The target is a cell wall hydrolase from Pseudomonadota: MRLRWIATSLLALTLTNPTFAAEQQRQADKAIEKAETLEQKAVEQGSPPNASRSETITKTEVQAVDPAGEAPLDDAITCLARTIYWEAKGQAVDQMEAVANVVMNRLQTDDFPRSVCEVVKQGSETGSCQFSWWCDGRPDSVQEEVPYTQAKEVARRALNGQLKDHTDGALFFHDRNVSPSWAKTFKRTHRAGDFLFYKPRE

The starting nanobody, numbered sequentially along the chain: QWQLVESGGGLVQAGGSLRLSCTASGFTVSNAYMGWYRQTAGNEREWVAFIKIRGSTDYADSVKGRFTISRDNAKNTVYLQMNSLKPEDTAVYYCAALGLSLSATDHWGQGTPVTVSS

Predicted starting complex, target first:
Amino acid sequence: MRLRWIATSLLALTLTNPTFAAEQQRQADKAIEKAETLEQKAVEQGSPPNASRSETITKTEVQAVDPAGEAPLDDAITCLARTIYWEAKGQAVDQMEAVANVVMNRLQTDDFPRSVCEVVKQGSETGSCQFSWWCDGRPDSVQEEVPYTQAKEVARRALNGQLKDHTDGALFFHDRNVSPSWAKTFKRTHRAGDFLFYKPRE
Amino acid sequence: QWQLVESGGGLVQAGGSLRLSCTASGFTVSNAYMGWYRQTAGNEREWVAFIKIRGSTDYADSVKGRFTISRDNAKNTVYLQMNSLKPEDTAVYYCAALGLSLSATDHWGQGTPVTVSS
């Protein structure tokens, strides 16, 4: 009895869709590009950008940025989201939104740097890291995924011009457990949890 | 490490003038709101003047027209020119830096005492 030896190679034709990592990188690159455009609009207008639907950052796009929470602070989304995460970590979303409001208010004010990353890094170029979470000598990488996912969503809405300013133009804030003397001079505009928000008088 | 060092205080007759200096190290004074405060015995610190990052200024009503805040970026120094001094200007004067970070805290010099005699 003759068994025929034609091995049918079941070559599974794997149609390679973009891998998860490649698609995630494409979405992240798109988000970063949109964020750059929206950031520039906010600076030029001195107000939240009037973004068209094609210019807005989607939820999928923003979550593709810095998925491990370890990226360098080199794009507006990572800079803003990492700042929201560390300033308001473990707090309610209204505290996250108010922190985002202050960053965006600074960006839109001529007195402050012209990019999100420069705003959040302000003071660091002189070695004065005592004022910044990102250069206090500890790792600044994200430790809690759910709060960082929330921080990126807040950053998305802020950059899209879709986050209401609850702080009435605040440029400064402090934890209620500190008593900065400038707080008596500035106008208190808002409270979110343990945070008190202020702007200079006019 | 950063530092603020005030100088230029002293004893002066009413109607006289003094110039206070505040020299910063460890950060750049033009990257922050810089201010002067003063404290009299038994009272809280009182704001006197601010200079903002782009150089605009603001003053407490009690010193407007008499005091001028300025800065010299090359020397990393903020000044308070105090003219037409009155006995009620007697205080310890403190330099402060604000706006170095989002959650800024107070950063003070040691203070420089000013006494205005009548």
């Amino acid at each position: 009895m003759r068994l025929r030896w034609i091995a049918t190679s079941l070559l599974a034709l794997t149609l390679t869709n973009p891998t998860f990592a490649a698609e995630q990188q494409r979405q992240a690159d798109k988000a970063i590009e949109k964020a750059e455009t929206l950031e520039q609009k906010a600076v030029e207008q001195g107000s939240p950008p009037n973004a068209s639907r094609s210019e807005t950052i989607t939820k999928t796009e923003v979550q593709a940025v810095d998925p491990a929470g370890e990226a360098p602070l080199d794009d507006a989304i990572t800079c803003l989201a990492r700042t929201i995460y560390w300033e308001a970590k473990g707090q309610a979303v209204d505290q996250m939104e108010a922190v985002a409001n202050v960053v965006m208010n600074r960006l839109q004010t001529d007195d402050f740097p012209r990019s999100v990353c420069e705003v959040v890094k302000q003071g660091s170029e002189t070695g004065s890291c005592q004022f910044s979470w990102w250069c206090d000598g500890r790792p600044d990488s994200v430790q809690e995924e759910v709060p960082y996912t929330q921080a990126k969503e807040v950053a998305r809405r802020a950059l899209n011009g879709q986050l209401k300013d609850h702080t009435d133009g605040a440029l400064f804030f402090h934890d209620r457990n500190v008593s900065p003397s400038w707080a008596k001079t500035f106008k208190r505009t808002h409270r979110a949890g343990d945070f008190l928000f202020y702007k200079p008088r006019e | 490490q950063w530092q603020l060092v005030e100088s230029g205080g002293g004893l002066v007759q009413a109607g006289g003038s003094l110039r206070l200096s505040c020299t910063a190290s460890g950060f750049t004074v033009s990257n922050a709101y810089m201010g002067w405060y003063r404290q009299t015995a038994g009272n809280e610190r009182e704001w006197v003047a601010f200079i903002k990052i782009r150089g605009s200024t603001d003053y407490a009503d009690s010193v407007k027209g008499r005091f001028t805040i300025s800065r010299d970026n090359a020397k990393n120094t903020v000044y308070l020119q105090m003219n037409s001094l009155k006995p009620e200007d007697t205080a310890v004067y403190y330099c402060a830096a604000l706006g170095l970070s989002l959650s800024a805290t107070d950063h003070w010099g040691q203070g420089t005492p000013v006494t205005v005699s009548s």

Every structure here, and every gain, loss or neutral result, is computed rather than measured.

Q: What do the binder changes Leu102→Val and Asp106→Ser, both in CDR3, do to the starting design?

A: The variant is expected to be a much weaker binder. Leu102 originally rests against target Val103, Arg106 and Phe173, while Asp106 hydrogen-bonds to target Ser181. Shorter side chains may lose these contacts, but no reliable pose emerges to check.

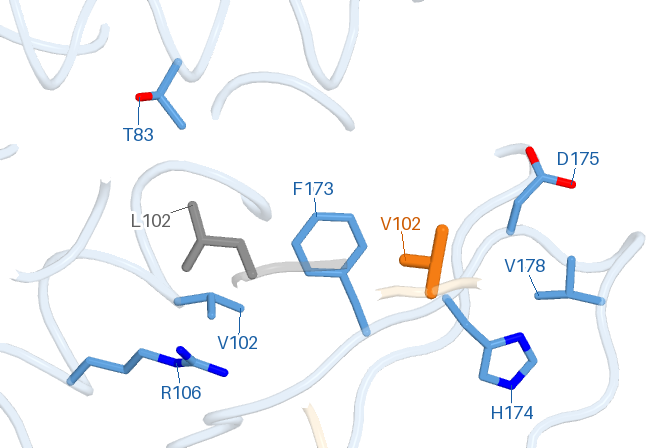
Leu102→Val overlaid on the earlier pose, old side chain gray and new orange, with target residues including Arg106 and Phe173 in blue. In every panel, a dashed line is a polar contact in that particular model; some don't hold up in repeat predictions, and the text doesn't count them.

Q: How about Phe27→Leu with Tyr33→Arg in CDR1?

A: A far weaker binder is expected. Phe27 originally touches target Thr126; Tyr33 hydrogen-bonds to target Asp111 and lies against Phe112, Phe172 and Pro200. Arginine may suit that largely nonpolar patch poorly, though the pose is uncertain and neither change is isolated.

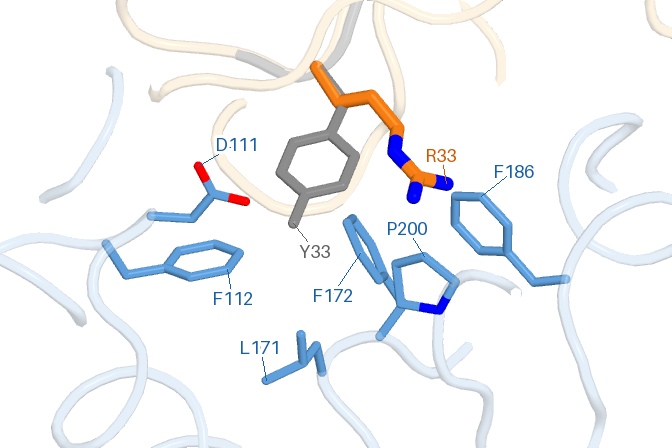
Tyr33→Arg overlaid on the earlier pose, near target Asp111, Phe112 and Phe172.

Q: What follows from Arg54→Pro in CDR2?

A: Predicted binding is about the same. Proline still touches target Asp111, but gives up a backbone hydrogen bond to it and contact with Asp110, suggesting these are dispensable. The starting design remains the running best.

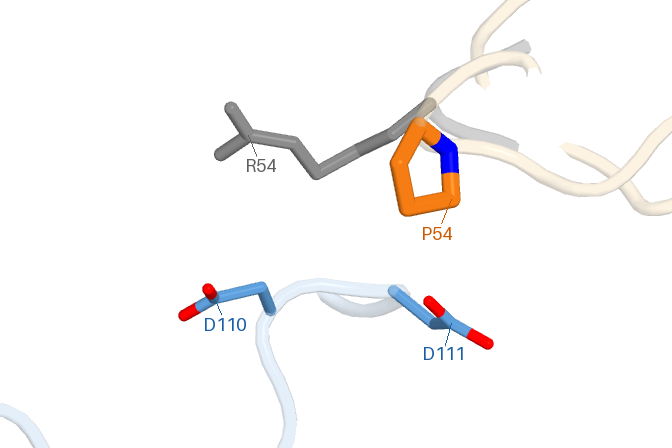
Arg54→Pro beside target Asp110 and Asp111.

Q: What if CDR3 takes Leu98→Asp and Ser103→Gly?

A: This is expected to be a much weaker binder, with no trustworthy pose. Leu98 normally meets target Trp182 and Phe186, while Ser103 hydrogen-bonds to target Glu87 and touches Phe173. Burying a charge against aromatic rings, losing serine's contacts, or both could be responsible.

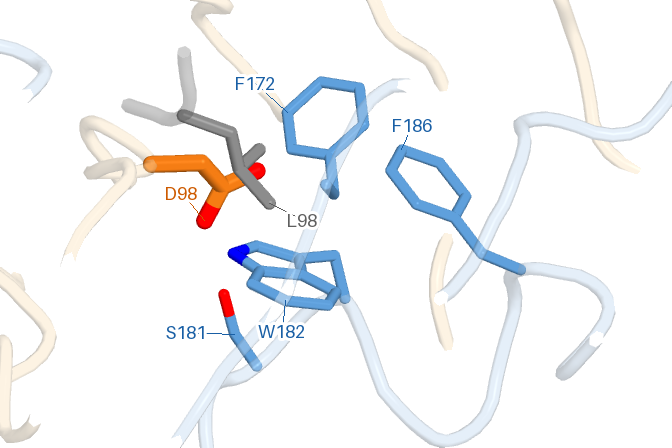
Leu98→Asp near target Phe172, Trp182 and Phe186.

Q: How does Thr28→Val in CDR1 fare?

A: It is expected to bind about equally well and is not kept. Threonine only grazes target Thr126 and valine finds no lasting partner, so the position seems peripheral.

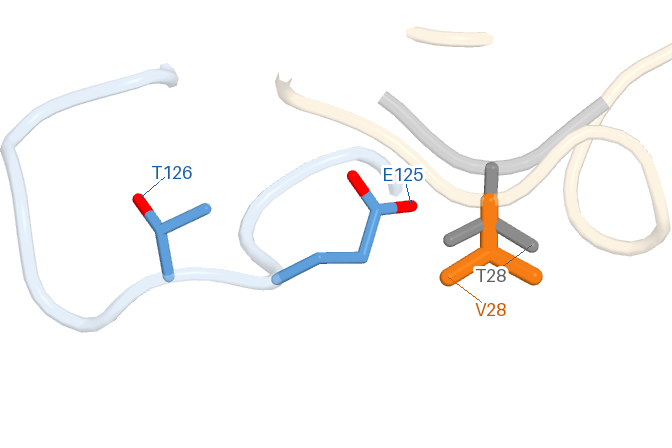
Thr28→Val near target Glu125 and Thr126.

Q: And Thr28→Asn together with Tyr33→Glu?

A: The pair should give a far weaker binder, by prediction, and cannot be placed reliably. Since Thr28 makes so little contact, suspicion falls on glutamate, which removes a ring and could repel target Asp111, but this variant cannot separate the two.

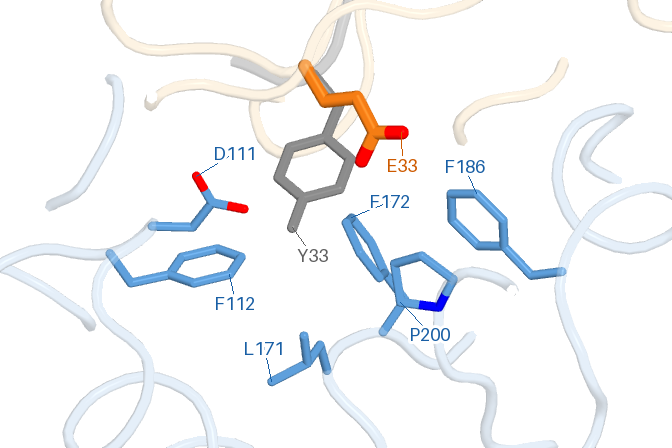
Tyr33→Glu overlaid on the earlier pose, near target Asp111, Phe112 and Phe172.

Q: What comes of Ile53→Thr in CDR2 with Ser101→Gly in CDR3?

A: A stronger binder is expected, and both changes enter the running best. Isoleucine leans on target Asp111 and Phe112, whereas threonine hydrogen-bonds to Asp111's side chain and backbone. Glycine loses serine's contacts with target Phe131 but keeps the backbone hydrogen bond to Arg106. A hydroxyl plausibly suits the acidic loop, although either change could supply the gain.

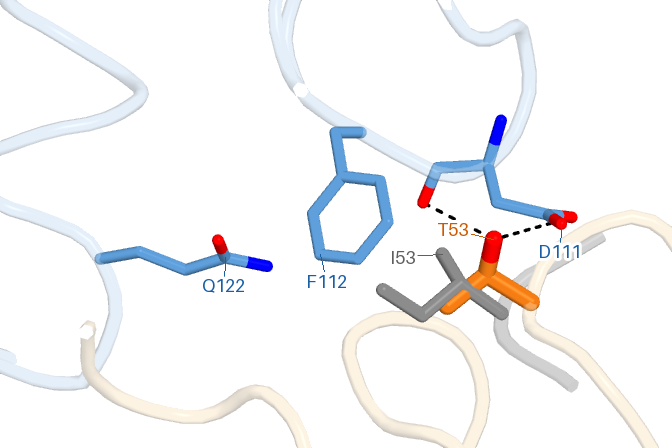
Ile53→Thr beside target Asp111 and Phe112.

Q: What does Gly99→Asp in CDR3 do?

A: The variant is expected to be a stronger binder and becomes the running best. Glycine scarcely reaches the target, while aspartate hydrogen-bonds to target Thr126 and Ser128. Binder Leu98 also gains target Phe172, and binder Leu100 a backbone bond to target Arg106, as some other contacts lapse. The benefit may partly reflect the loop resettling.

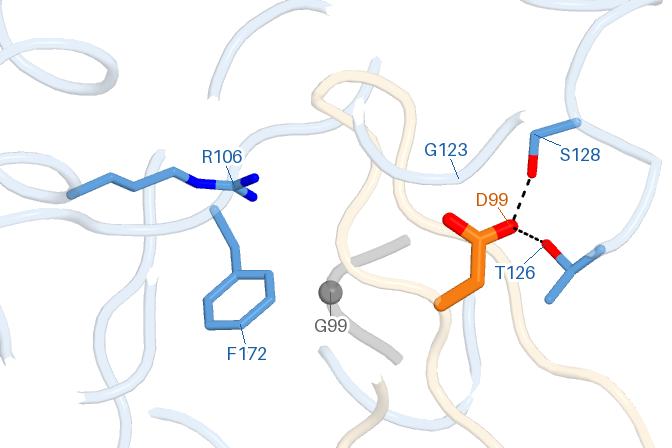
Gly99→Asp with target Arg106, Thr126 and Ser128.

Q: How does Lys52→Pro in CDR2 compare?

A: Expect a much weaker binder. Lysine lies along target Asp111 and Pro200; proline merely brushes Asp111, and the salt bridge from binder Asp58 to target Arg201 disappears. Proline probably lacks the reach and may distort CDR2.

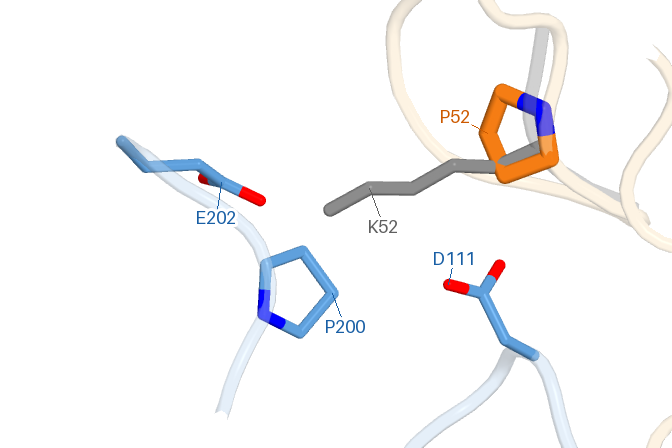
Lys52→Pro near target Asp111 and Pro200.

Q: What happens with Gly101→Asp in CDR3?

A: It is expected to be a far weaker binder. Glycine makes only light contact here. Aspartate touches target Gln130 but sits close to Glu87, so repulsion between the acids is a likely cause.

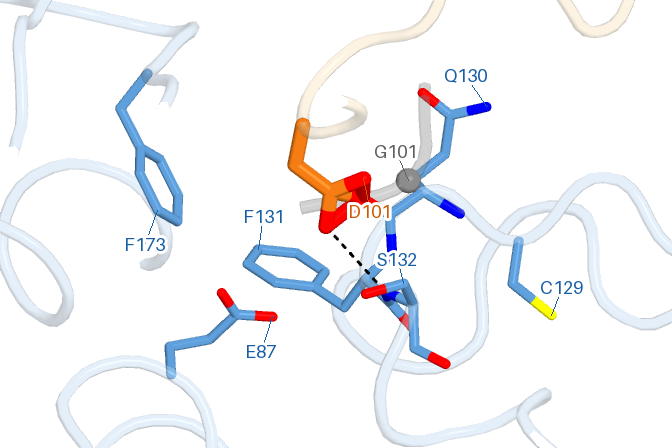
Gly101→Asp near target Glu87 and Gln130, with the old binder overlaid on the new pose.

Q: What about Ala104→Pro in CDR3?

A: This variant is expected to be a stronger binder and takes over as the running best. Like alanine, proline contacts target Phe172 and Trp182, with a backbone hydrogen bond to the latter. Nearby, binder Leu102 gains a backbone-to-backbone bond with target Phe173. Proline may stiffen the loop in a shape that fits.

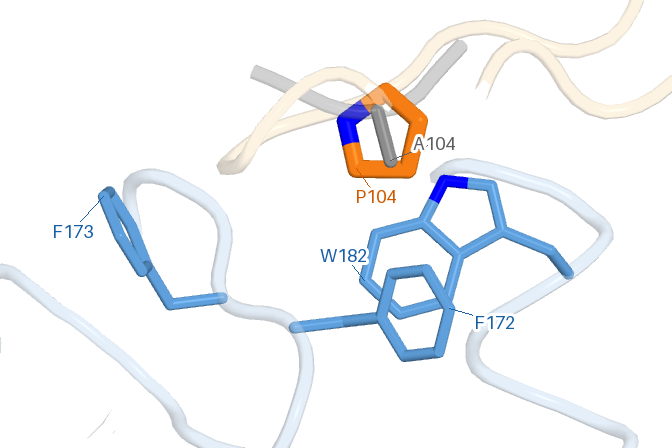
Ala104→Pro with target Phe172, Phe173 and Trp182.

Q: Where does Asp99→Gln lead?

A: A much weaker binder is expected. Aspartate now rests against target Thr126; glutamine instead hydrogen-bonds to target Cys129 and, through its backbone, Trp182. The pose shifts, and binder Trp2 loses target Glu125 and Thr126. The longer side chain may not fit the earlier arrangement.

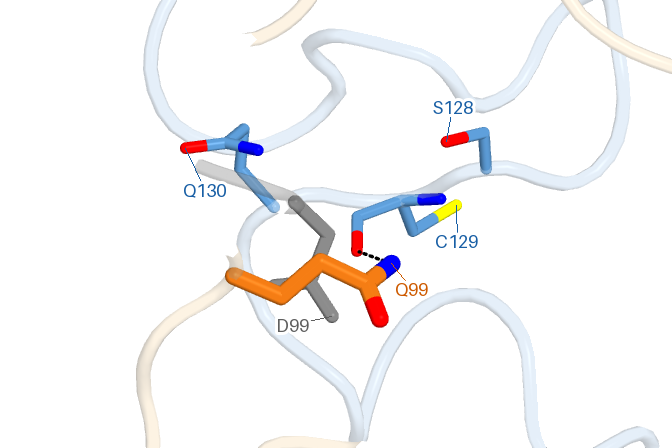
Asp99→Gln near target Ser128, Cys129 and Gln130, with the old binder overlaid on the new pose.

Q: How do Thr53→Val and Leu98→Tyr fare together?

A: They are expected to make a weaker binder. Valine touches target Asp111 but lacks threonine's hydrogen bonds. Tyrosine keeps target Trp182 while losing leucine's contacts with Phe172 and Phe186. Either loss could explain the decline.

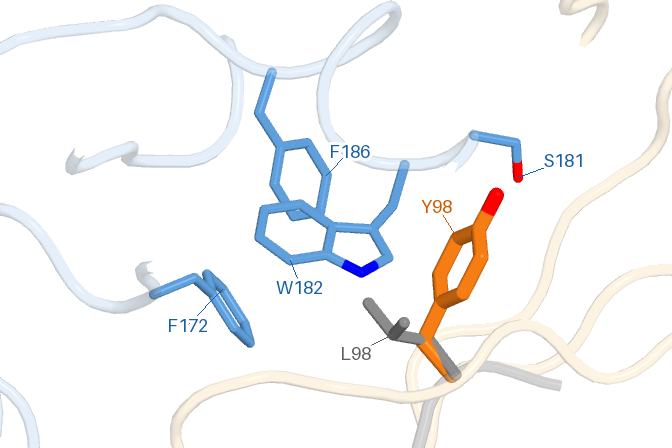
Leu98→Tyr among target Phe172, Trp182 and Phe186.

Q: What is the effect of Tyr33→Phe?

A: Expected binding is essentially unchanged, and tyrosine stays. Phenylalanine loses the hydrogen bond to target Asp111, yet still touches Asp111 and Phe172 and adds Phe112. The ring seems to matter more than the hydroxyl.

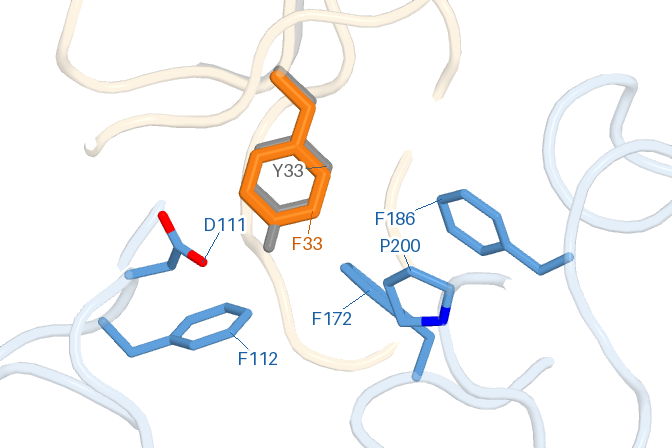
Tyr33→Phe with target Asp111, Phe112 and Phe172.

Q: What does Asp99→Asn do?

A: A comparable binder is expected, so aspartate stays. Asparagine keeps contact with target Thr126 and adds Gly123. Set beside glutamine, this suggests that size matters more here than charge.

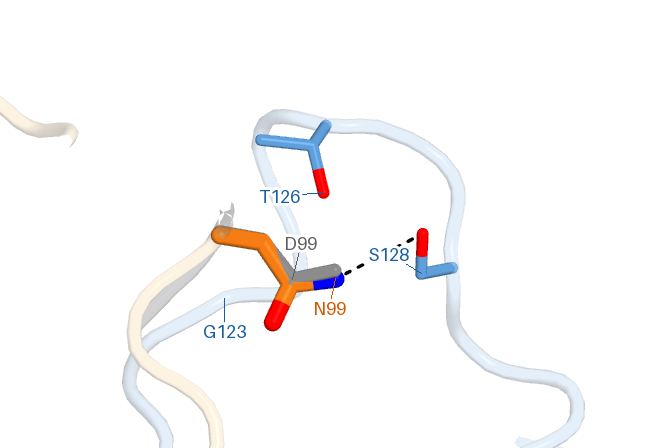
Asp99→Asn near target Gly123, Thr126 and Ser128.

The overall best carries Ile53→Thr, Gly99→Asp, Ser101→Gly and Ala104→Pro, and is expected to be a much stronger binder than the start: QWQLVESGGGLVQAGGSLRLSCTASGFTVSNAYMGWYRQTAGNEREWVAFIKTRGSTDYADSVKGRFTISRDNAKNTVYLQMNSLKPEDTAVYYCAALDLGLSPTDHWGQGTPVTVSS

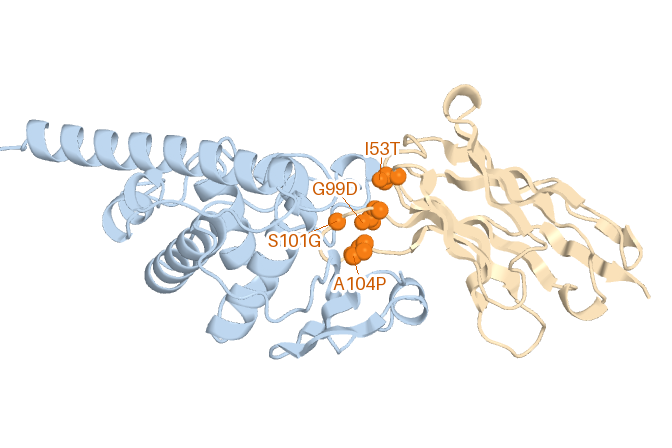
The final complex, target pale blue and binder pale orange, with changed side chains as orange spheres.

The predictions favor a CDR3 that lays nonpolar side chains across the target's aromatic surface of Phe172, Phe173, Trp182 and Phe186, using binder Leu98, Leu102 and Pro104. They also favor a short polar residue, aspartate or asparagine, at binder position 99, and glycine over aspartate at 101. Around target Asp111, the preferred binder has an aromatic ring at 33, lysine at 52 and probably threonine's hydroxyl at 53. Binder Glu44 and Asp58 add modelled salt bridges to target Lys184 and Arg201, while binder positions 28 and 54 appear more tolerant.

The predictions argue against proline at binder position 52, glutamine at 99 and an acid near target Glu87. Less certainly, because the evidence comes from paired changes, they disfavor charge at binder positions 33 and 98, tyrosine at 98, and shortening Leu102 or Asp106.